A binder at this site has to satisfy mixed chemistry: strand backbone that can take hydrogen bonds, hydrophobic side chains where strand meets helix, and an acidic helix residue that is costly to bury without polar partners. The target is a ubiquitin-like domain-containing protein from Lymnaeoidea, possibly just one domain of it, and the binder is a nanobody. Every structure and binding effect described here is predicted by computation, not measured.

Target sequence: MMSGDAVRYCRIEFHCQINQRTISLHQADCGTLTRIMNLKKDLENVFGLPPDQQEWYIREIQLHNEQNLQYYGIKDNSGNRNPFKIFVKNR

Starting nanobody: QVQLVESGGGLVQAGGSLRLSCAASGSLFDLKLLGWYRQAPGKQRELVAAISRHDLIIYADSVKGRFTLSRDNAKNTVYLQMNSLKPEDTAVYYCNVVLRPSYWGQGTQVTVSS

Modelled complex:
């Protein structure tokens, strides 16, 4: 999908804890302006959780569905190579 | 019906690179999720990388940091750039759309020699 500028991606590690199991994606590239709800929808089958049961956190800050990663200061990190870590908890 | 044709495989030495192409004969915009899979002899087909319509790209742990998936909407094509190839990457690689899992093309052979 074309906008007017190239999509800016950030590299994310996801760690989803369901009971005593952890499902990890150690490399995901997420558009920084994509709504978090849409990312949750894309990952529903990966985590086995519908979007309304996925709570996303960076450290202790919860990421809300109507925002994007850039809103939380998660920017293009292609030059840094260290991924941001998002923890997903089952609700 | 959308047809997906894989190409770009070949023989390469370990540490080498290849770029695979998945060309669609129909519109990629109507597709929800497009993925590259691979199947080594005697093993089940496994997902390697996938790209969504919402600008999400995911990768299997086994290819972390080595493979890059991209999409060219003007050419209706998805590319898998494979760097730092290992003998364990030897497989037939397939491109497929999750919405229609029963269709599989011929695939493209990737052989990585040690």
């Amino acid at each position: 999908m074309m906008s007017g500028d190239a999509v800016r991606y950030c590299r994310i590690e996801f760690h989803c804890q369901i009971n005593q199991r952890t499902i990890s994606l150690h490399q995901a590239d997420c558009g920084t302006l994509t709504r978090i709800m849409n990312l949750k929808k894309d990952l529903e089958n990966v985590f086995g959780l519908p979007p309304d049961q996925q709570e996303w956190y960076i450290r202790e800050i919860q990421l809300h569905n109507e925002q994007n990663l850039q809103y939380y200061g998660i920017k293009d990190n292609s030059g840094n190579r260290n991924p941001f870590k998002i923890f997903v908890k089952n609700r | 019906q959308v047809q997906l044709v894989e190409s770009g495989g070949g023989l390469v030495q370990a540490g080498g690179s290849l770029r695979l192409s998945c060309a669609a004969s129909g519109s990629l915009f109507d597709l929800k999720l497009l993925g590259w899979y691979r199947q080594a002899p005697g093993k089940q087909r496994e997902l390697v990388a996938a790209i969504s319509r919402h600008d999400l790209i995911i990768y299997a742990d086994s290819v972390k940091g080595r493979f890059t998936l991209s999409r060219d909407n003007a050419k209706n094509t998805v590319y898998l750039q494979m760097n730092s190839l290992k003998p364990e990457d030897t497989a037939v690689y397939y491109c497929n759309v999750v919405l229609r899992p029963s269709y599989w093309g011929q695939g493209t052979q990737v052989t990585v020699s040690s």

Numbering is sequential along each chain and follows no antibody scheme. At the start, the nanobody's CDR2 loop lies along the target strand around Gln27 and Asp29 and reaches the helix bearing Asp42. Each candidate is made from the running best, initially this design, and compared with it.

What happens with glutamine in place of Leu56, a CDR2 residue that rests against Leu39, Asp42 and Leu43 of the target helix?

The candidate is predicted to bind much more weakly. It has no reliable pose, so its contacts are unknown, but a polar amide probably suits these target leucines poorly.

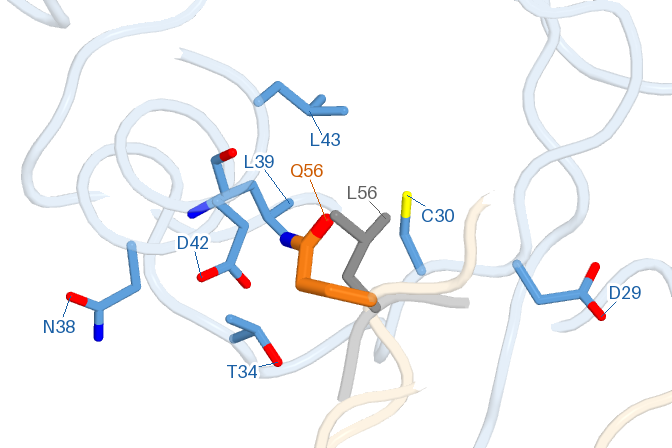
Glutamine (orange) in place of Leu56 (gray), laid onto the earlier pose, with target residues including Leu39, Asp42 and Leu43 in blue. Only one of the repeated predictions is pictured each time, with dashes for its possible hydrogen bonds; the text counts only contacts that most of the models share.

What about phenylalanine in place of Ile58, which grazes the target's Leu25, Gln27, Ala28, Leu43 and Val46 from CDR2?

It underperforms in silico, and its placement is uncertain. Although the surroundings are largely hydrophobic, a rigid ring may be too large for them.

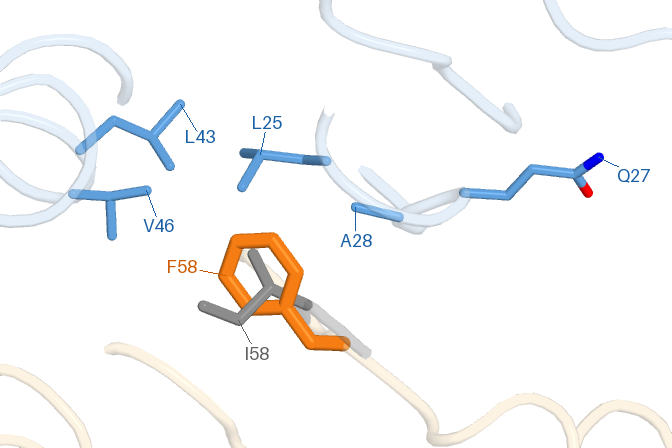
Phenylalanine in place of Ile58, with target Leu25, Gln27, Ala28, Leu43 and Val46.

His54 of CDR2 touches the target's Asn38 and Asp42, hydrogen-bonding to Asp42 and, through its backbone, to Thr34. How does phenylalanine fare in its place?

The predicted effect is negative. No dependable pose emerges, but phenylalanine's ring cannot hydrogen-bond to a carboxylate as histidine's can, which may explain the loss.

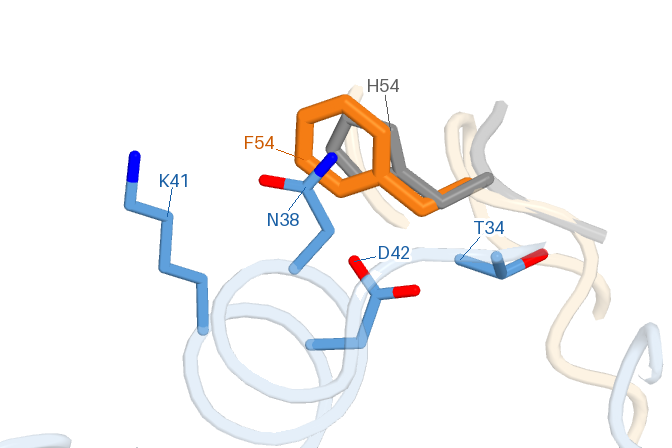
Phenylalanine in place of His54, with target Thr34, Asn38, Lys41 and Asp42.

What follows from phenylalanine in place of Leu33 in CDR1, together with lysine in place of Arg53 in CDR2, where neither old residue steadily touches the target?

The modelled interface improves, and both substitutions enter the running best. Phe33 lies against target Asp42, while Lys53 makes no lasting contact and framework Asp61 stops resting on target His26. The ring may help by extending the interface, but neither substitution is tested alone, so neither can take the credit.

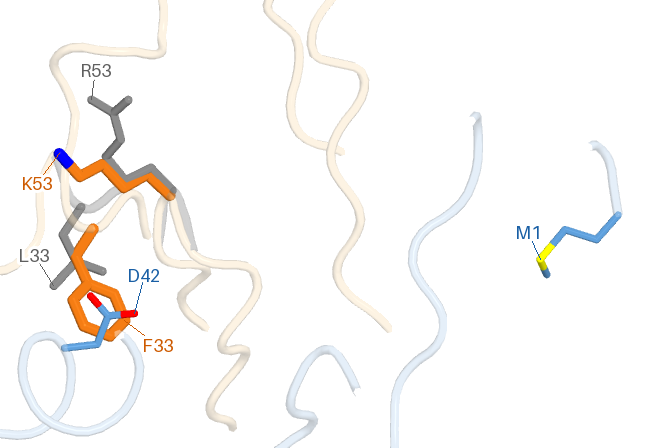
Phenylalanine in place of Leu33 and lysine in place of Arg53, with target Met1 and Asp42.

Tyr59 of CDR2 leans on target Gln27, and their backbones share a hydrogen bond. What does aspartate do in its place?

This candidate is far inferior by the score and cannot be placed with confidence. Losing the ring may be costly, and a new negative charge near target Asp29 could add repulsion.

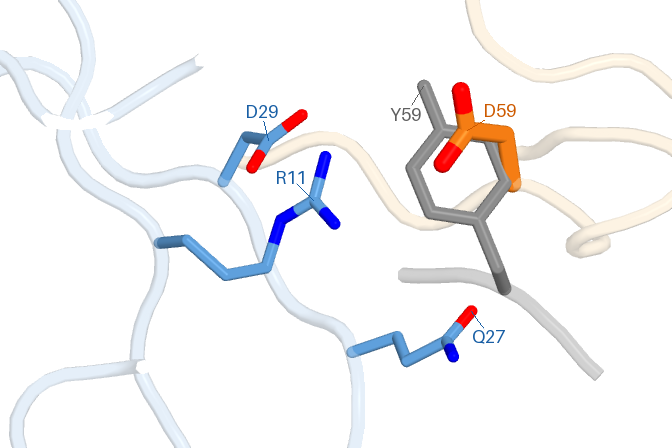
Aspartate in place of Tyr59, with target Arg11, Gln27 and Asp29.

How does arginine fare in place of Ser52, a CDR2 residue that touches and hydrogen-bonds to target Asp42?

The modelled interface deteriorates sharply. Arginine still touches Asp42 but forms no hydrogen bond to it, and the pose shifts. Binder His54 gains helix contacts but loses its bond to target Thr34, while Phe33 leaves Asp42 and Tyr59 loses its backbone bond to target Gln27. Opposite charge apparently cannot make up for excess bulk.

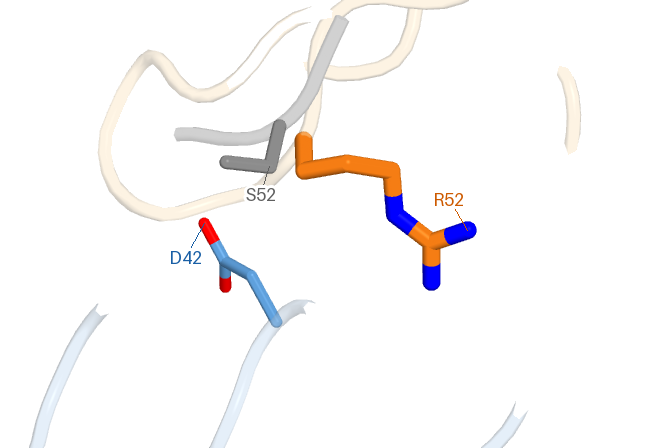
Arginine in place of Ser52, with target Asp42.

Ile57 of CDR2 contacts the target's Tyr9 and Asp29 and pairs its backbone with the latter. What if leucine takes its place?

Binding is predicted to be weaker. Leucine keeps the Tyr9 contact and the backbone bond but no longer rests on Asp29. The nanobody shifts, its Tyr59 losing target Gln27 and its Phe33 losing Asp42, despite new contacts for His54 and Leu56. Isoleucine's branch close to the backbone favors an extended chain and may keep this segment aligned.

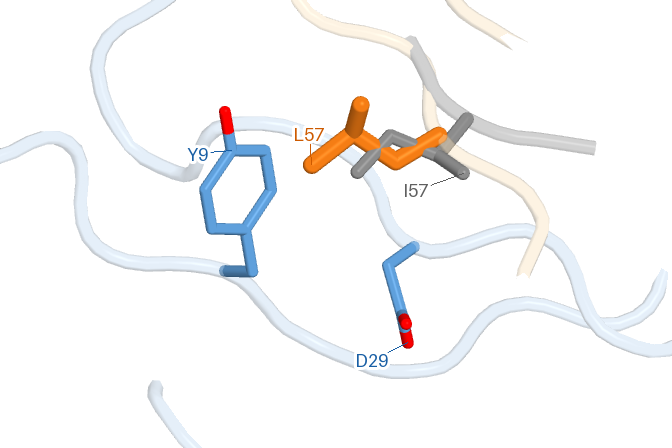
Leucine in place of Ile57, with target Tyr9 and Asp29.

What comes of tryptophan in place of Ile51, a CDR2 residue that only brushes target Tyr9?

It underperforms badly in silico. Tryptophan gains a hydrogen bond to Tyr9, but binder His54 and Tyr59 lose their backbone bonds to target Thr34 and Gln27, and Phe33 parts from Asp42. The large ring seems to gain its bond at the expense of the loop's overall fit.

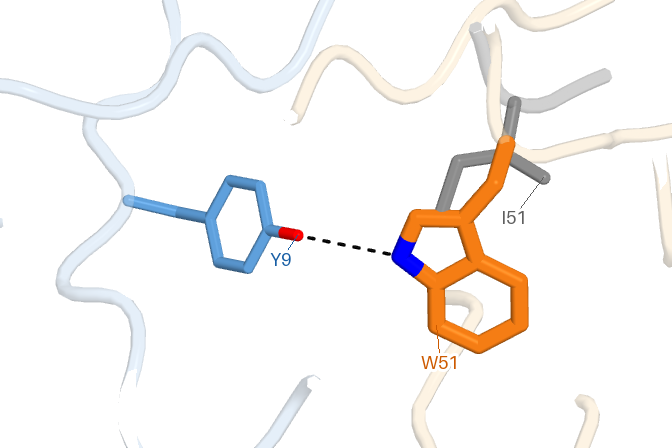
Tryptophan in place of Ile51, with target Tyr9.

And methionine in place of Ile57, the residue lying against the target's Tyr9 and Asp29?

The predicted effect is strongly negative. Methionine retains the local contacts, yet binder Asp55 loses target Val7 and its backbone bond to Gly31, and His54 loses its bond to Thr34. Like leucine, methionine lacks isoleucine's early branch and may brace the loop less well.

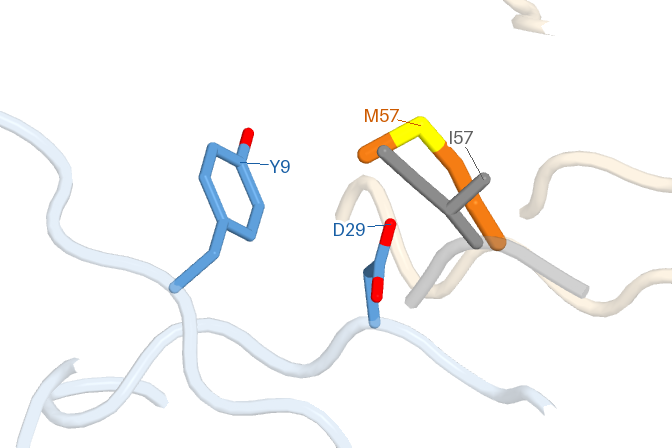
Methionine in place of Ile57, with target Tyr9 and Asp29.

In the running best, Leu56 sits against target Leu43. What does phenylalanine do in its place?

The candidate is predicted to bind far more weakly. The ring reaches the target's Phe14, Leu25, Ala28, Cys30, Asp42 and Leu43, but binder Tyr59 stops leaning on target Gln27 and framework Gly65 loses its bond to that residue. Accommodating the ring may loosen the neighboring stretch of interface.

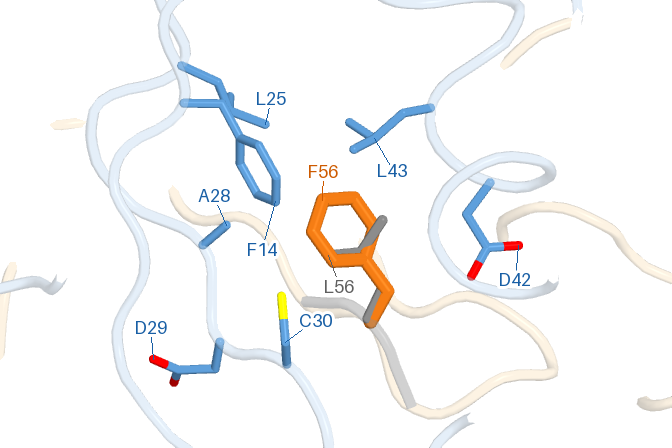
Phenylalanine in place of Leu56, with target residues including Phe14, Leu25, Cys30 and Leu43.

What is the effect of tyrosine in place of Ser52, the small hydrogen-bonding partner of target Asp42?

By the score, the result is greatly inferior. Tyrosine touches Asp42 without bonding to it, and although binder His54 gains bonds to the helix, Phe33 loses Asp42 and Leu99 loses target Asn45. As with arginine, the side chain is probably too long to put its donor where serine does.

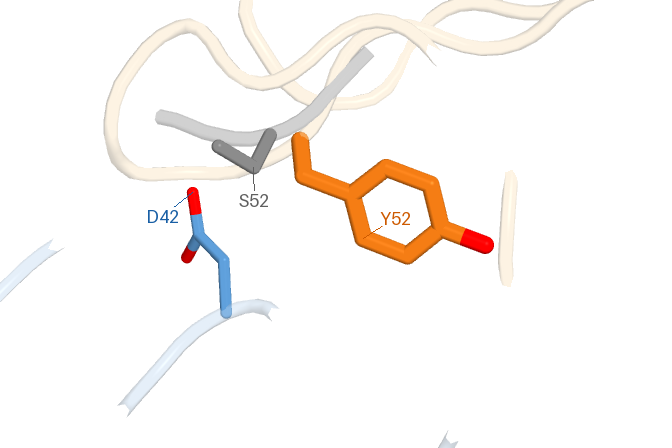
Tyrosine in place of Ser52, with target Asp42.

Pro101 in CDR3 has no regular contact with the target. What happens with arginine in its place?

This candidate outperforms the running best in silico and replaces it. Arginine has no regular contact either, so the contacts do not explain the gain.

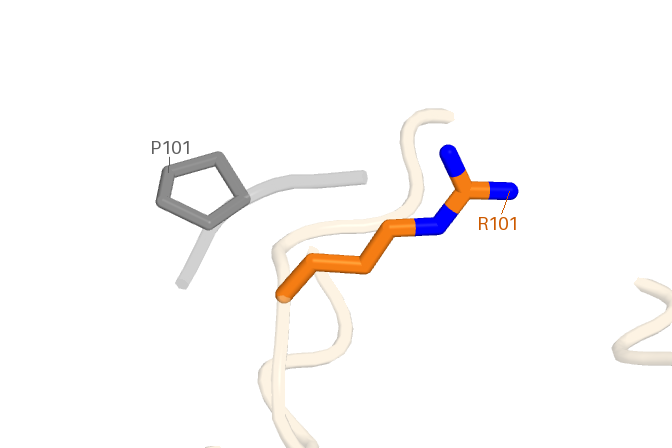
Arginine in place of Pro101, with the old binder laid onto the new pose and no target residue close enough to draw.

What about isoleucine in place of Leu28, a CDR1 residue without a stable partner on the target?

The nanobody is predicted to bind more tightly, and the substitution is carried forward. Isoleucine also finds no partner. An effect on loop shape is conceivable, but the contacts offer no reason.

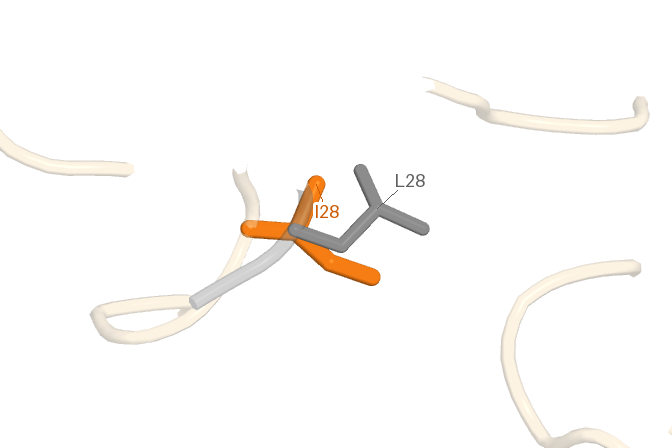
Isoleucine in place of Leu28, with no target residue close enough to draw.

Ile58 now rests against target Leu25. How does threonine fare in its place?

The modelled interface deteriorates. Threonine only skims target Ala28, and the pose moves. Binder Asp55 and Tyr59 gain hydrogen bonds to target Tyr9 and Asp29, but Tyr59 loses its backbone pairing, and Phe33 and Ser52 no longer press on target Asp42. Threonine is probably too small and polar for this patch, just as phenylalanine may be too bulky.

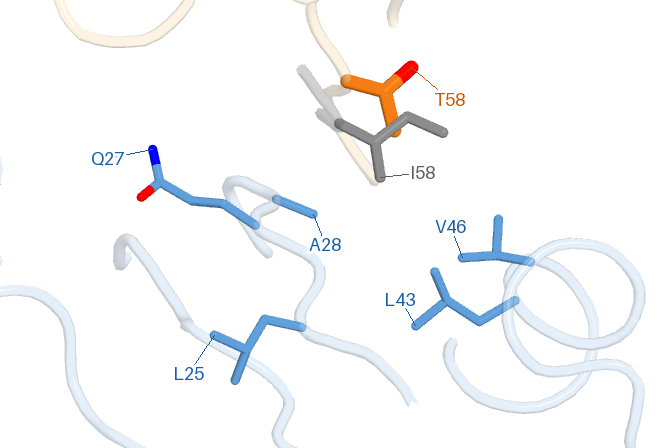
Threonine in place of Ile58, with target Leu25, Gln27, Ala28, Leu43 and Val46.

What results from histidine in place of Phe33, which touches target Asp42, along with leucine in place of CDR2's Asp55, which touches target Val7 and Tyr9 and pairs its backbone with Gly31?

The predicted effect is large and negative. Leu55 keeps the aspartate's contacts, but His33 has no steady partner. Binder Tyr59 trades target Gln27 for Asp29, and Ser52 sits less snugly on Asp42. Either substitution, or both, could be responsible.

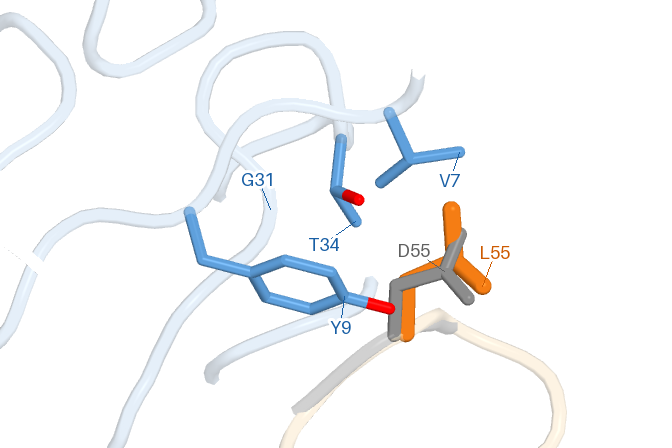
Leucine in place of Asp55, with target Val7, Tyr9, Gly31 and Thr34.

What does serine do in place of Tyr59, which lies against target Gln27 and bonds to its backbone?

It underperforms by a wide margin in silico. The backbone bond survives, but the close fit against Gln27 goes, binder Asp61 loses target His26, and Ile57 no longer rests on Asp29. New contacts, including a salt bridge from binder Lys32 to target Glu44, do not compensate. Together with the aspartate result, this suggests that tyrosine's ring supports this end of the interface.

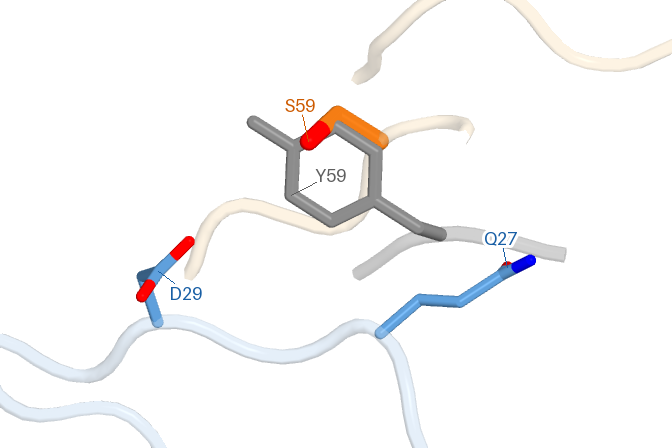
Serine in place of Tyr59, with target Gln27 and Asp29.

The best design overall has isoleucine in place of Leu28, phenylalanine in place of Leu33, lysine in place of Arg53 and arginine in place of Pro101. It is predicted to bind far more tightly than the starting nanobody, and its interface is modelled with confidence.

Final nanobody: QVQLVESGGGLVQAGGSLRLSCAASGSIFDLKFLGWYRQAPGKQRELVAAISKHDLIIYADSVKGRFTLSRDNAKNTVYLQMNSLKPEDTAVYYCNVVLRRSYWGQGTQVTVSS

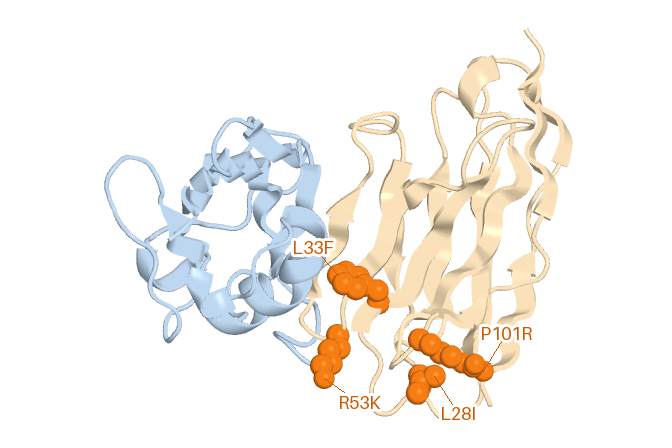
The whole final complex, with the target pale blue, the binder pale orange and the side chains that differ from the start as orange spheres.

What, then, does this target want from a binder?

The predictions favor an interface carried by CDR2, with the backbones of binder positions 55, 57 and 59 paired to target Gly31, Asp29 and Gln27. Framework Asp61, Lys64 and Gly65 extend it over target His26 and Gln27. Among the side chains tried, the preference is for medium-sized aliphatic ones in the middle: leucine at 56 against target Leu39 and Leu43, isoleucine at 57 against Tyr9, and isoleucine at 58 against Leu25. Tyrosine is favored at 59. Target Asp42 is best served by compact hydrogen-bonding partners, serine at 52 and histidine at 54, with Phe33 alongside, though that ring's separate contribution is unknown.

The predictions disfavor added bulk at binder positions 51, 52, 56 and 58, polar side chains at 56 and 58, a nonpolar ring at 54, leucine or methionine at 57, and small residues at 59. New contacts seem a poor trade when existing backbone bonds are lost. The predicted gains all come from positions that had no steady contact with the target, with the contacting residues of CDR2 left as they are.